# Changing a minibinder against Helicobacter co-chaperone DjlA N-terminal domain-containing protein

Target sequence: MFLHFLNQEQQGVLLYLTKEVMHSDGRDHELQLAQIEILSKQCENGVEERKISLEELSPIFTENKAKHSLLLELIGVALADSRWHENEKALIEKYAHKMGVSEQKVEELKNWVLKQMELYSQAISLLD

Starting minibinder: NLAKDTATELAYFVAAQFYSNRGDPEKAAELRRVMRPILRYLEENDDDDPQLKRAAEFLRKILQ

Computed backbone of the complex, before any changes:
């Protein structure tokens, strides 16, 4: 949903950072590939992963809408199994800090993602 | 529109849940059952929206 507030360069960075978050906690390889493919299918046509250094985040993500949209997407991937894994949490918080996003804002974004997941879980129950 | 966006998001959410629960045959089967009405909606409404088409293709891959 929120990746559409990102431009093509920013979407490419999102794909790279998603891989870094998922690799940090040793999720199985097939699950990692599936999650990255799911995200890639929602990107604009032709977007490819763009590797960056931590220092490159601030110049690429200057507007709060883009910063928050990036974090919402990363948090969504990290919480896919309803657990906030320690290494994934630490990495997402590091990215937020580098972009000047407060810990309070990150907590707000996380809580919103959890509410969205609950709503979708209810939808699954209704359809079964 | 909102309904199409919601269907696309739900499709990808259910797909992610399926991969997370592959080791539980009963849960995996439940998730595949739920994908079918979602896929039907996406196919019925995909004429003019490549996002719906891509989501439908992803679900078809899982359900084949």
């Amino acid at each position: 949903m929120f990746l559409h507030f990102l431009n093509q360069e920013q979407q490419g960075v999102l794909l790279y950072l998603t891989k870094e978050v998922m690799h940090s906690d040793g999720r199985d390889h097939e699950l990692q590939l599936a999650q990255i493919e799911i995200l890639s299918k929602q990107c604009e046509n032709g977007v490819e992963e763009r590797k960056i250094s931590l220092e490159e985040l601030s110049p690429i993500f200057t507007e709060n809408k883009a910063k928050h949209s990036l974090l919402l997407e990363l948090i969504g991937v990290a919480l896919a199994d309803s657990r906030w894994h320690e290494n994934e949490k630490a990495l997402i918080e590091k990215y937020a800090h580098k972009m000047g996003v407060s810990e309070q804002k990150v907590e707000e974004l996380k809580n919103w993602v959890l509410k969205q997941m609950e709503l979708y879980s209810q939808a699954i129950s209704l359809l079964d | 529109n909102l309904a199409k966006d919601t269907a696309t998001e739900l499709a990808y959410f259910v797909a992610a849940q399926f991969y997370s629960n592959r080791g539980d045959p009963e849960k995996a089967a439940e998730l595949r059952r739920v994908m079918r009405p979602i896929l039907r909606y996406l196919e019925e409404n995909d004429d003019d929206d490549p996002q719906l088409k891509r989501a439908a293709e992803f679900l078809r891959k899982i359900l084949q």

All structures here were predicted, and every verdict on binding was computed from them rather than measured.

## Trial 1: Glu26 to Val

The binder's Glu26, in helix 2, had no consistent contact with the target. With valine there, predicted binding was about the same, and the starting sequence remained the working design. Valine found no partner either, which probably explains the indifference.

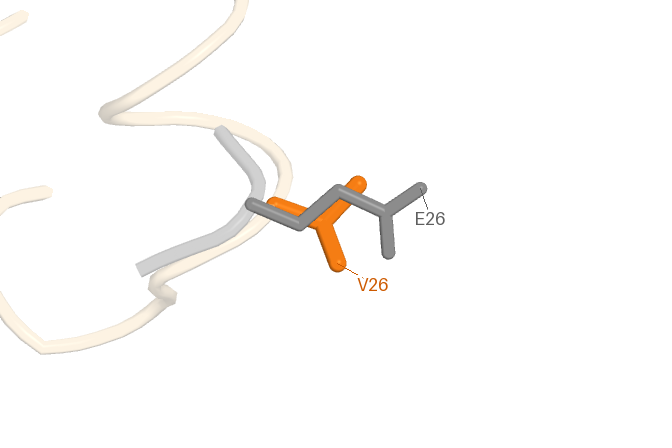
Glu26 to Val, with the old side chain gray and the new one orange; target residues, blue in close-ups, are too distant to appear. These views use one predicted model apiece and draw its polar contacts as dashes; the text follows the consensus of the predictions, so the two can differ.

## Trial 2: Glu30 to Lys and Arg54 to Lys

The binder's Glu30, in helix 2, lay against the target's Asp128, putting negative charges together. Arg54, in helix 3, hydrogen-bonded to the backbone of target Lys41.

The pair made a better predicted binder, which became the working design. Lys30 still touched Asp128, Lys54 kept the hydrogen bond while also resting against Lys41, and binder Glu57 gained a salt bridge to Lys41. Relief of charge repulsion is a plausible cause, though neither change was tested alone.

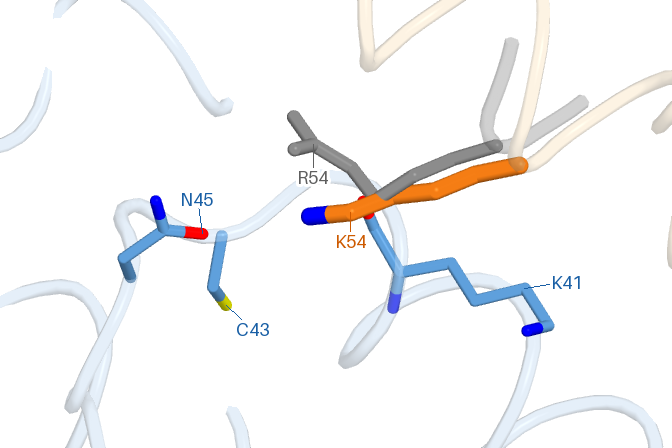
Arg54 to Lys beside target Lys41, Cys43 and Asn45.

## Trial 3: Leu31 to Val and Lys54 to Tyr

In helix 2, the binder's Leu31 touched target Ile124, while Lys54 held target Lys41. This variant was a far poorer predicted binder. The shorter valine lost Ile124, tyrosine only grazed Lys41, and binder Glu57 and Phe58 also let go of that lysine. Loosening two separate patches probably added up.

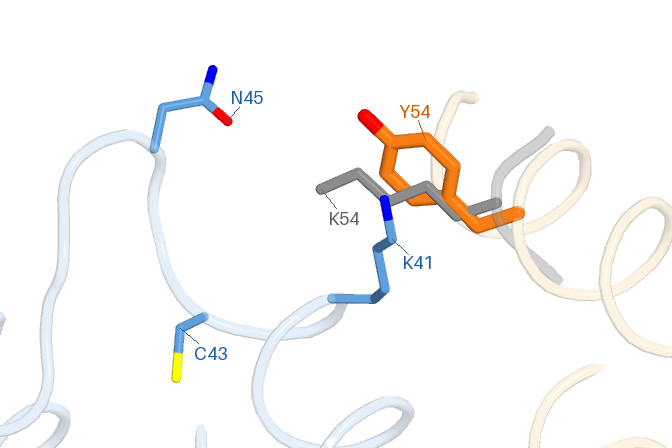
Lys54 to Tyr near target Lys41, Cys43 and Asn45.

## Trial 4: Val34 to Phe

Val34, in helix 2, nestled among the target's Ile124, Leu127 and Asp128. Phenylalanine gave a poorer predicted binder. It kept Ile124 and Asp128 but missed Leu127. Elsewhere on the binder, Leu10 gained contact with Ile124, but Leu31 lost it, and Lys30 and Arg33 parted from Asp128. The ring seems too bulky to fit without disturbing its neighbours.

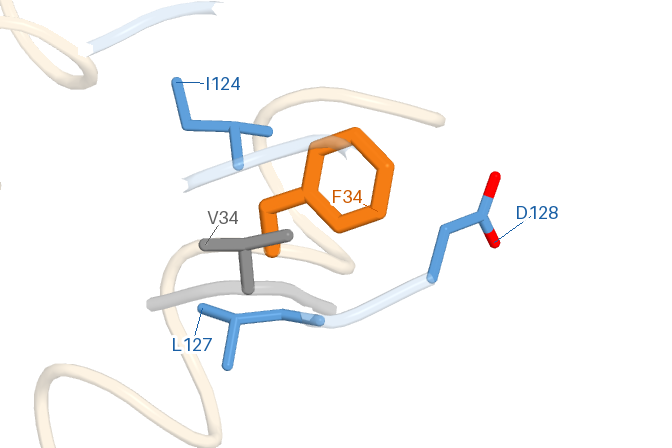
Val34 to Phe among target Ile124, Leu127 and Asp128.

## Trial 5: Tyr12 to Arg, Tyr19 to Asp, Leu31 to Tyr and Phe58 to Ala

In helix 1, Tyr12 touched target Ile38 and Gln42, and Tyr19 touched target Glu30, Leu31 and Ala34. The binder's Leu31 met target Ile124, and Phe58, in helix 3, covered target Ala34, Glu37, Ile38 and Lys41.

The result was a far poorer predicted binder that could not be placed reliably on the target. Removing three aromatic side chains probably stripped away much of the nonpolar contact, but no single change can be blamed.

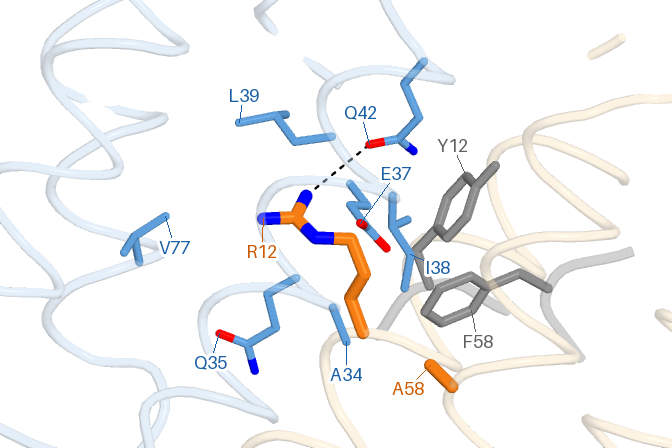
Tyr12 to Arg and Phe58 to Ala, with target residues including Ala34, Glu37, Ile38 and Gln42.

## Trial 6: Glu9 to His and Tyr12 to His

Glu9, in helix 1, touched target Met1 and hydrogen-bonded to target Tyr120, while Tyr12 lay against target Ile38 and Gln42. The histidines made a poorer predicted binder.

His12 kept its predecessor's partners, but His9 retained only Met1. Binder Tyr19 lost target Glu30, although Lys54 gained a hydrogen bond to the backbone of target Cys43. Losing the link to Tyr120 may have mattered, as may the smaller, more polar ring at position 12.

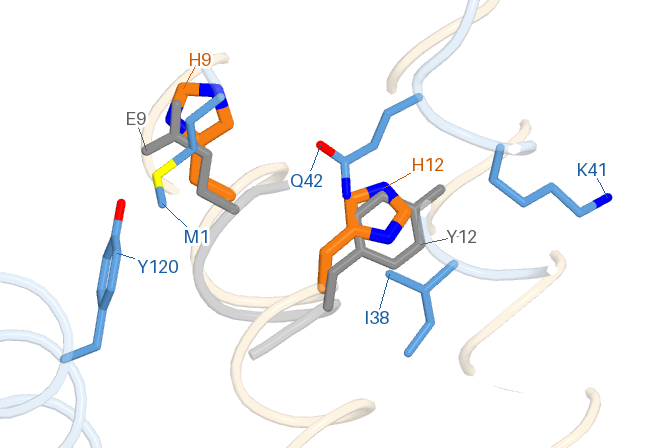
Glu9 to His and Tyr12 to His, with target Met1, Ile38, Lys41, Gln42 and Tyr120.

## Trial 7: Leu31 to Gly and Glu57 to His

The binder's Leu31 leaned on target Ile124, and Glu57, in helix 3, paired with target Lys41. A far poorer predicted binder emerged. Neither replacement held a lasting contact, and binder Gln17 lost its hydrogen bond to the backbone of target Ala80. Besides these losses, glycine may have destabilized helix 2.

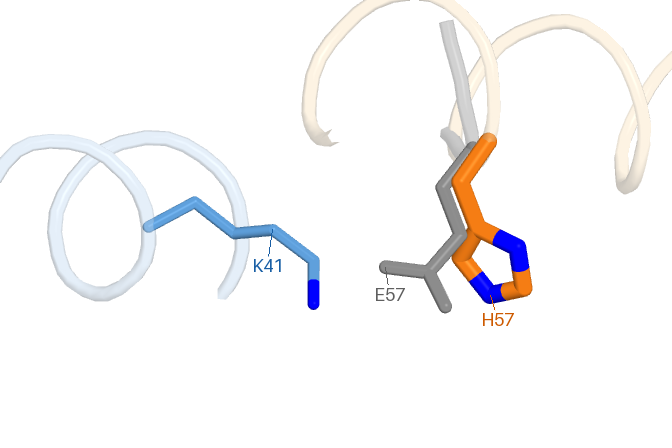
Glu57 to His beside target Lys41.

## Trial 8: Phe58 to Tyr

Phe58 spanned target Ala34, Glu37, Ile38 and Lys41. Adding a hydroxyl made neither a better nor a poorer predicted binder, so phenylalanine stayed. Tyrosine kept all those partners except Ala34, suggesting that the shared aromatic ring does most of the work.

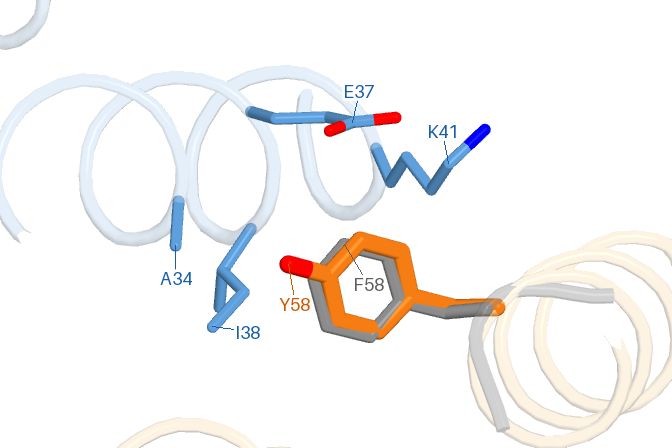
Phe58 to Tyr with target Ala34, Glu37, Ile38 and Lys41.

## Trial 9: Lys54 to Tyr and Glu57 to Val

Both original residues engaged target Lys41, Lys54 through its backbone and Glu57 through its charge. Replacing them produced a poorer predicted binder. Tyr54 rested against Lys41 without the hydrogen bond, and Val57 had no stable partner. Binder Tyr12 also lost target Gln42, and Phe58 lost Lys41. Packing alone apparently could not replace the polar interactions.

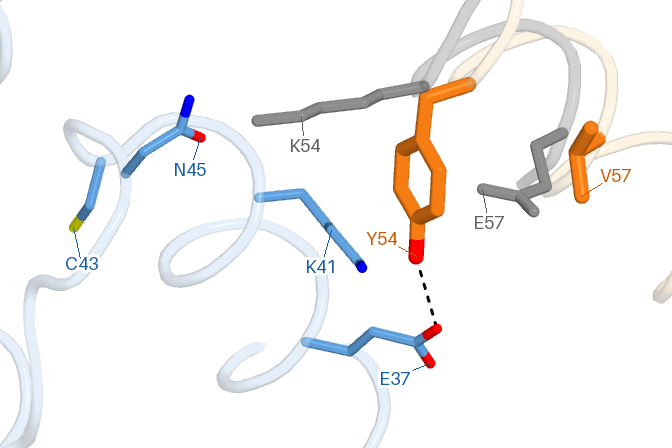
Lys54 to Tyr and Glu57 to Val near target Glu37, Lys41, Cys43 and Asn45.

## Trial 10: Arg22 to Asn, Arg33 to Asn, Val34 to Leu and Lys54 to Met

Arg22, in a loop, and Arg33, in helix 2, formed salt bridges with target Glu30 and Asp128, respectively. Val34 touched target Ile124, Leu127 and Asp128, and Lys54 bonded to target Lys41.

This combination was a far poorer predicted binder. Both bridges vanished, Leu34 kept only Ile124, and Met54 hardly reached Lys41. Binder Lys30 and Leu31 lost their contacts too. Tyr19 traded target Glu30 for Ile38, and Ser20 gained a hydrogen bond to target Gln35. The lost charge pairs and packing likely outweighed those gains.

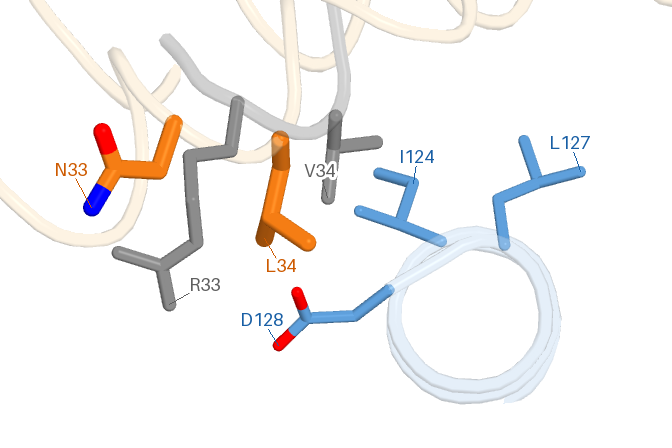
Val34 to Leu and Arg33 to Asn, with target Ile124, Leu127 and Asp128.

## Trial 11: Ala16 to Leu

Ala16, in helix 1, only brushed the target's Leu31, Gln35 and Ile38. Leucine yielded a better predicted binder and joined the working design. It settled against target Ala34, Gln35 and Ile38, probably burying nonpolar surface that alanine's methyl group was too short to cover.

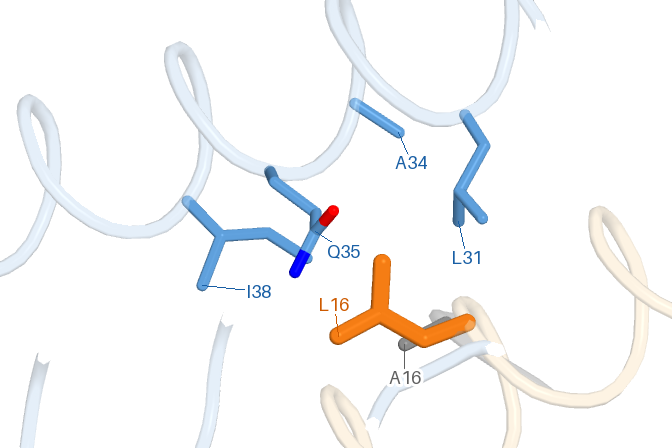
Ala16 to Leu among target Leu31, Ala34, Gln35 and Ile38.

## Trial 12: Leu10 to Val, Tyr12 to Phe, Gln17 to Tyr and Lys30 to Arg

Along helix 1, Leu10 touched target Tyr120 and Ala123, Tyr12 met target Ile38 and Gln42, and Gln17 now only skimmed target Ala80 and Ile124. Lys30 lay against target Asp128.

Together the changes gave a far poorer predicted binder, with no trustworthy arrangement of the complex and so no contacts to explain why. Three were chemically conservative, but that does not establish Tyr17 as the cause.

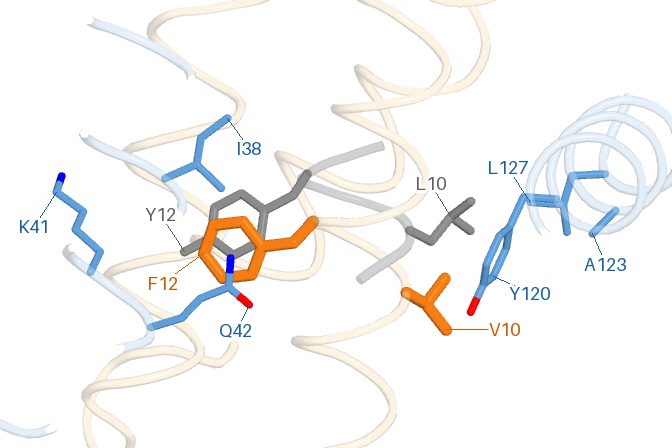
Tyr12 to Phe and Leu10 to Val, with target residues including Ile38, Gln42, Tyr120 and Ala123.

## Trial 13: Leu16 to Gly

Leu16 sat against target Ala34, Gln35 and Ile38. Without its side chain, the design was a poorer predicted binder. Glycine scarcely reached Gln35 and Ile38, and binder Glu9, Tyr19 and Phe58 lost packing against target Tyr120, Leu31 and Ala34, respectively, though Lys54 gained a hydrogen bond to target Asn45. Both alanine and glycine fell short of leucine, suggesting that this space rewards being filled.

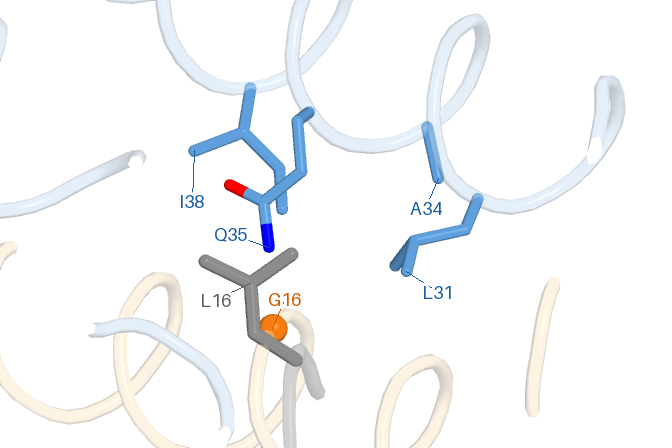
Leu16 to Gly with target Leu31, Ala34, Gln35 and Ile38.

## Trial 14: Val14 to Ala, Tyr19 to Ile, Pro37 to Lys and Asp46 to Ala

In helix 1, Val14 touched target Ile124, and Tyr19 touched target Leu31 and Ala34. Neither Pro37, in helix 2, nor Asp46, in a loop, had a regular target partner.

The variant was a better predicted binder, and all four changes were carried forward. Ala14 kept Ile124, Ile19 met target Glu30 and Leu31, Lys37 hydrogen-bonded to the backbone of target Leu127, and Ala46 remained unengaged. The new bond may have helped, and removing proline may have steadied helix 2, but the contributions cannot be separated.

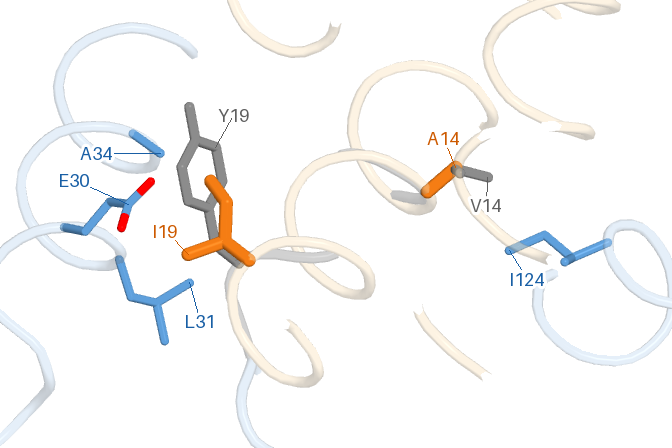
Tyr19 to Ile and Val14 to Ala, with target Glu30, Leu31, Ala34 and Ile124.

## Trial 15: Ile19 to Trp and Arg33 to His

Ile19 contacted target Glu30 and Leu31, while Arg33 bridged to target Asp128. Exchanging them left a far poorer predicted binder. Trp19 met target Ala34 instead, and His33 made only glancing contact with Asp128. Binder Leu16 lost target Leu31, and Phe58 lost Ala34. Tryptophan may have crowded its neighbours, while the shorter, mostly neutral histidine was probably a weak substitute for arginine.

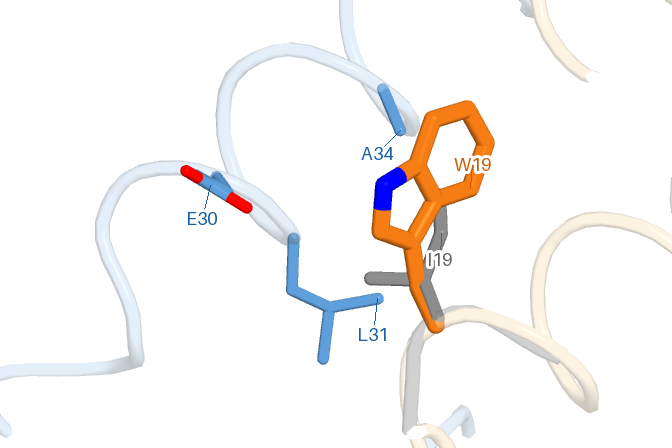
Ile19 to Trp beside target Glu30, Leu31 and Ala34.

## Trial 16: Lys30 to Tyr and Phe58 to Gly

Lys30 by now hydrogen-bonded to target Ser125 as well as touching Asp128, and Phe58 still covered target Ala34, Glu37, Ile38 and Lys41. The outcome was a far poorer predicted binder whose position on the target was uncertain. As in trial 5, removing the ring at position 58 is a plausible cause, but it was never tested alone.

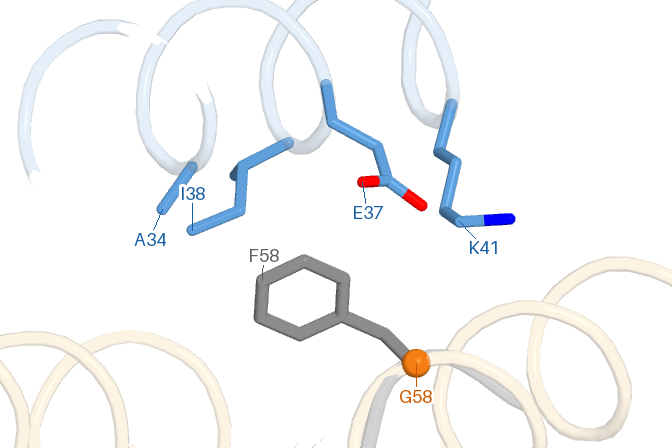
Phe58 to Gly, laid onto the earlier design's pose, with target Ala34, Glu37, Ile38 and Lys41.

## The final design

The best design came from trial 14 and was a far better predicted binder than the start, with a confidently modelled interface. It carried Val14 to Ala, Ala16 to Leu, Tyr19 to Ile, Glu30 to Lys, Pro37 to Lys, Asp46 to Ala and Arg54 to Lys.

Final sequence: NLAKDTATELAYFAALQFISNRGDPEKAAKLRRVMRKILRYLEENADDDPQLKKAAEFLRKILQ

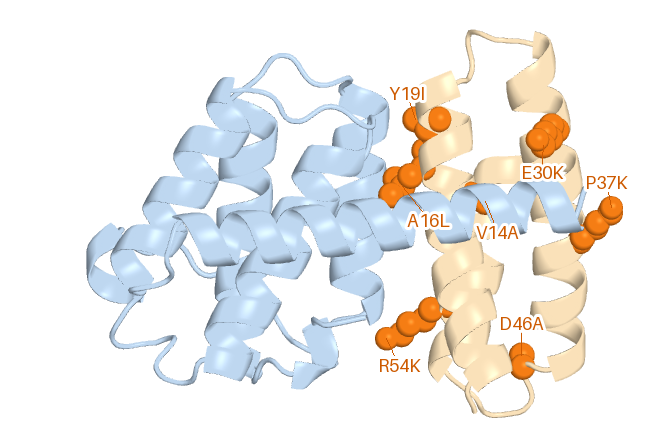
The final complex, with the target pale blue, the binder pale orange and the changed side chains as orange spheres.

## What this target wants from a binder

The predictions favor nonpolar cover over two target helices. Along the target's Leu31 to Gln42, that came from binder Tyr12, Leu16, Ile19 and an aromatic ring at 58, either Phe or Tyr. Leucine at 16 was the only improvement isolated by a single change. Along the target's Met117 to Leu127, cover came from binder Leu10, Phe13, Ala14, Leu31, Val34 and Ile38, although Phe13 and Ile38 were never varied.

Around these patches, the predictions favor complementary polar groups. Binder Arg22, Arg33 and Lys61 paired with target Glu30, Asp128 and Glu37, respectively, and binder Glu57 with target Lys41. Binder Glu9, Lys37 and Lys54 bonded to the target's backbone, and Lys30 to its Ser125.

They disfavor glycine at binder position 16 and a bulky ring at 34. Less directly, because the changes came in groups, they argue against an acid facing target Asp128, shrinking binder Leu31 or Phe58, and giving up the salt bridges or the backbone hydrogen bond from position 54.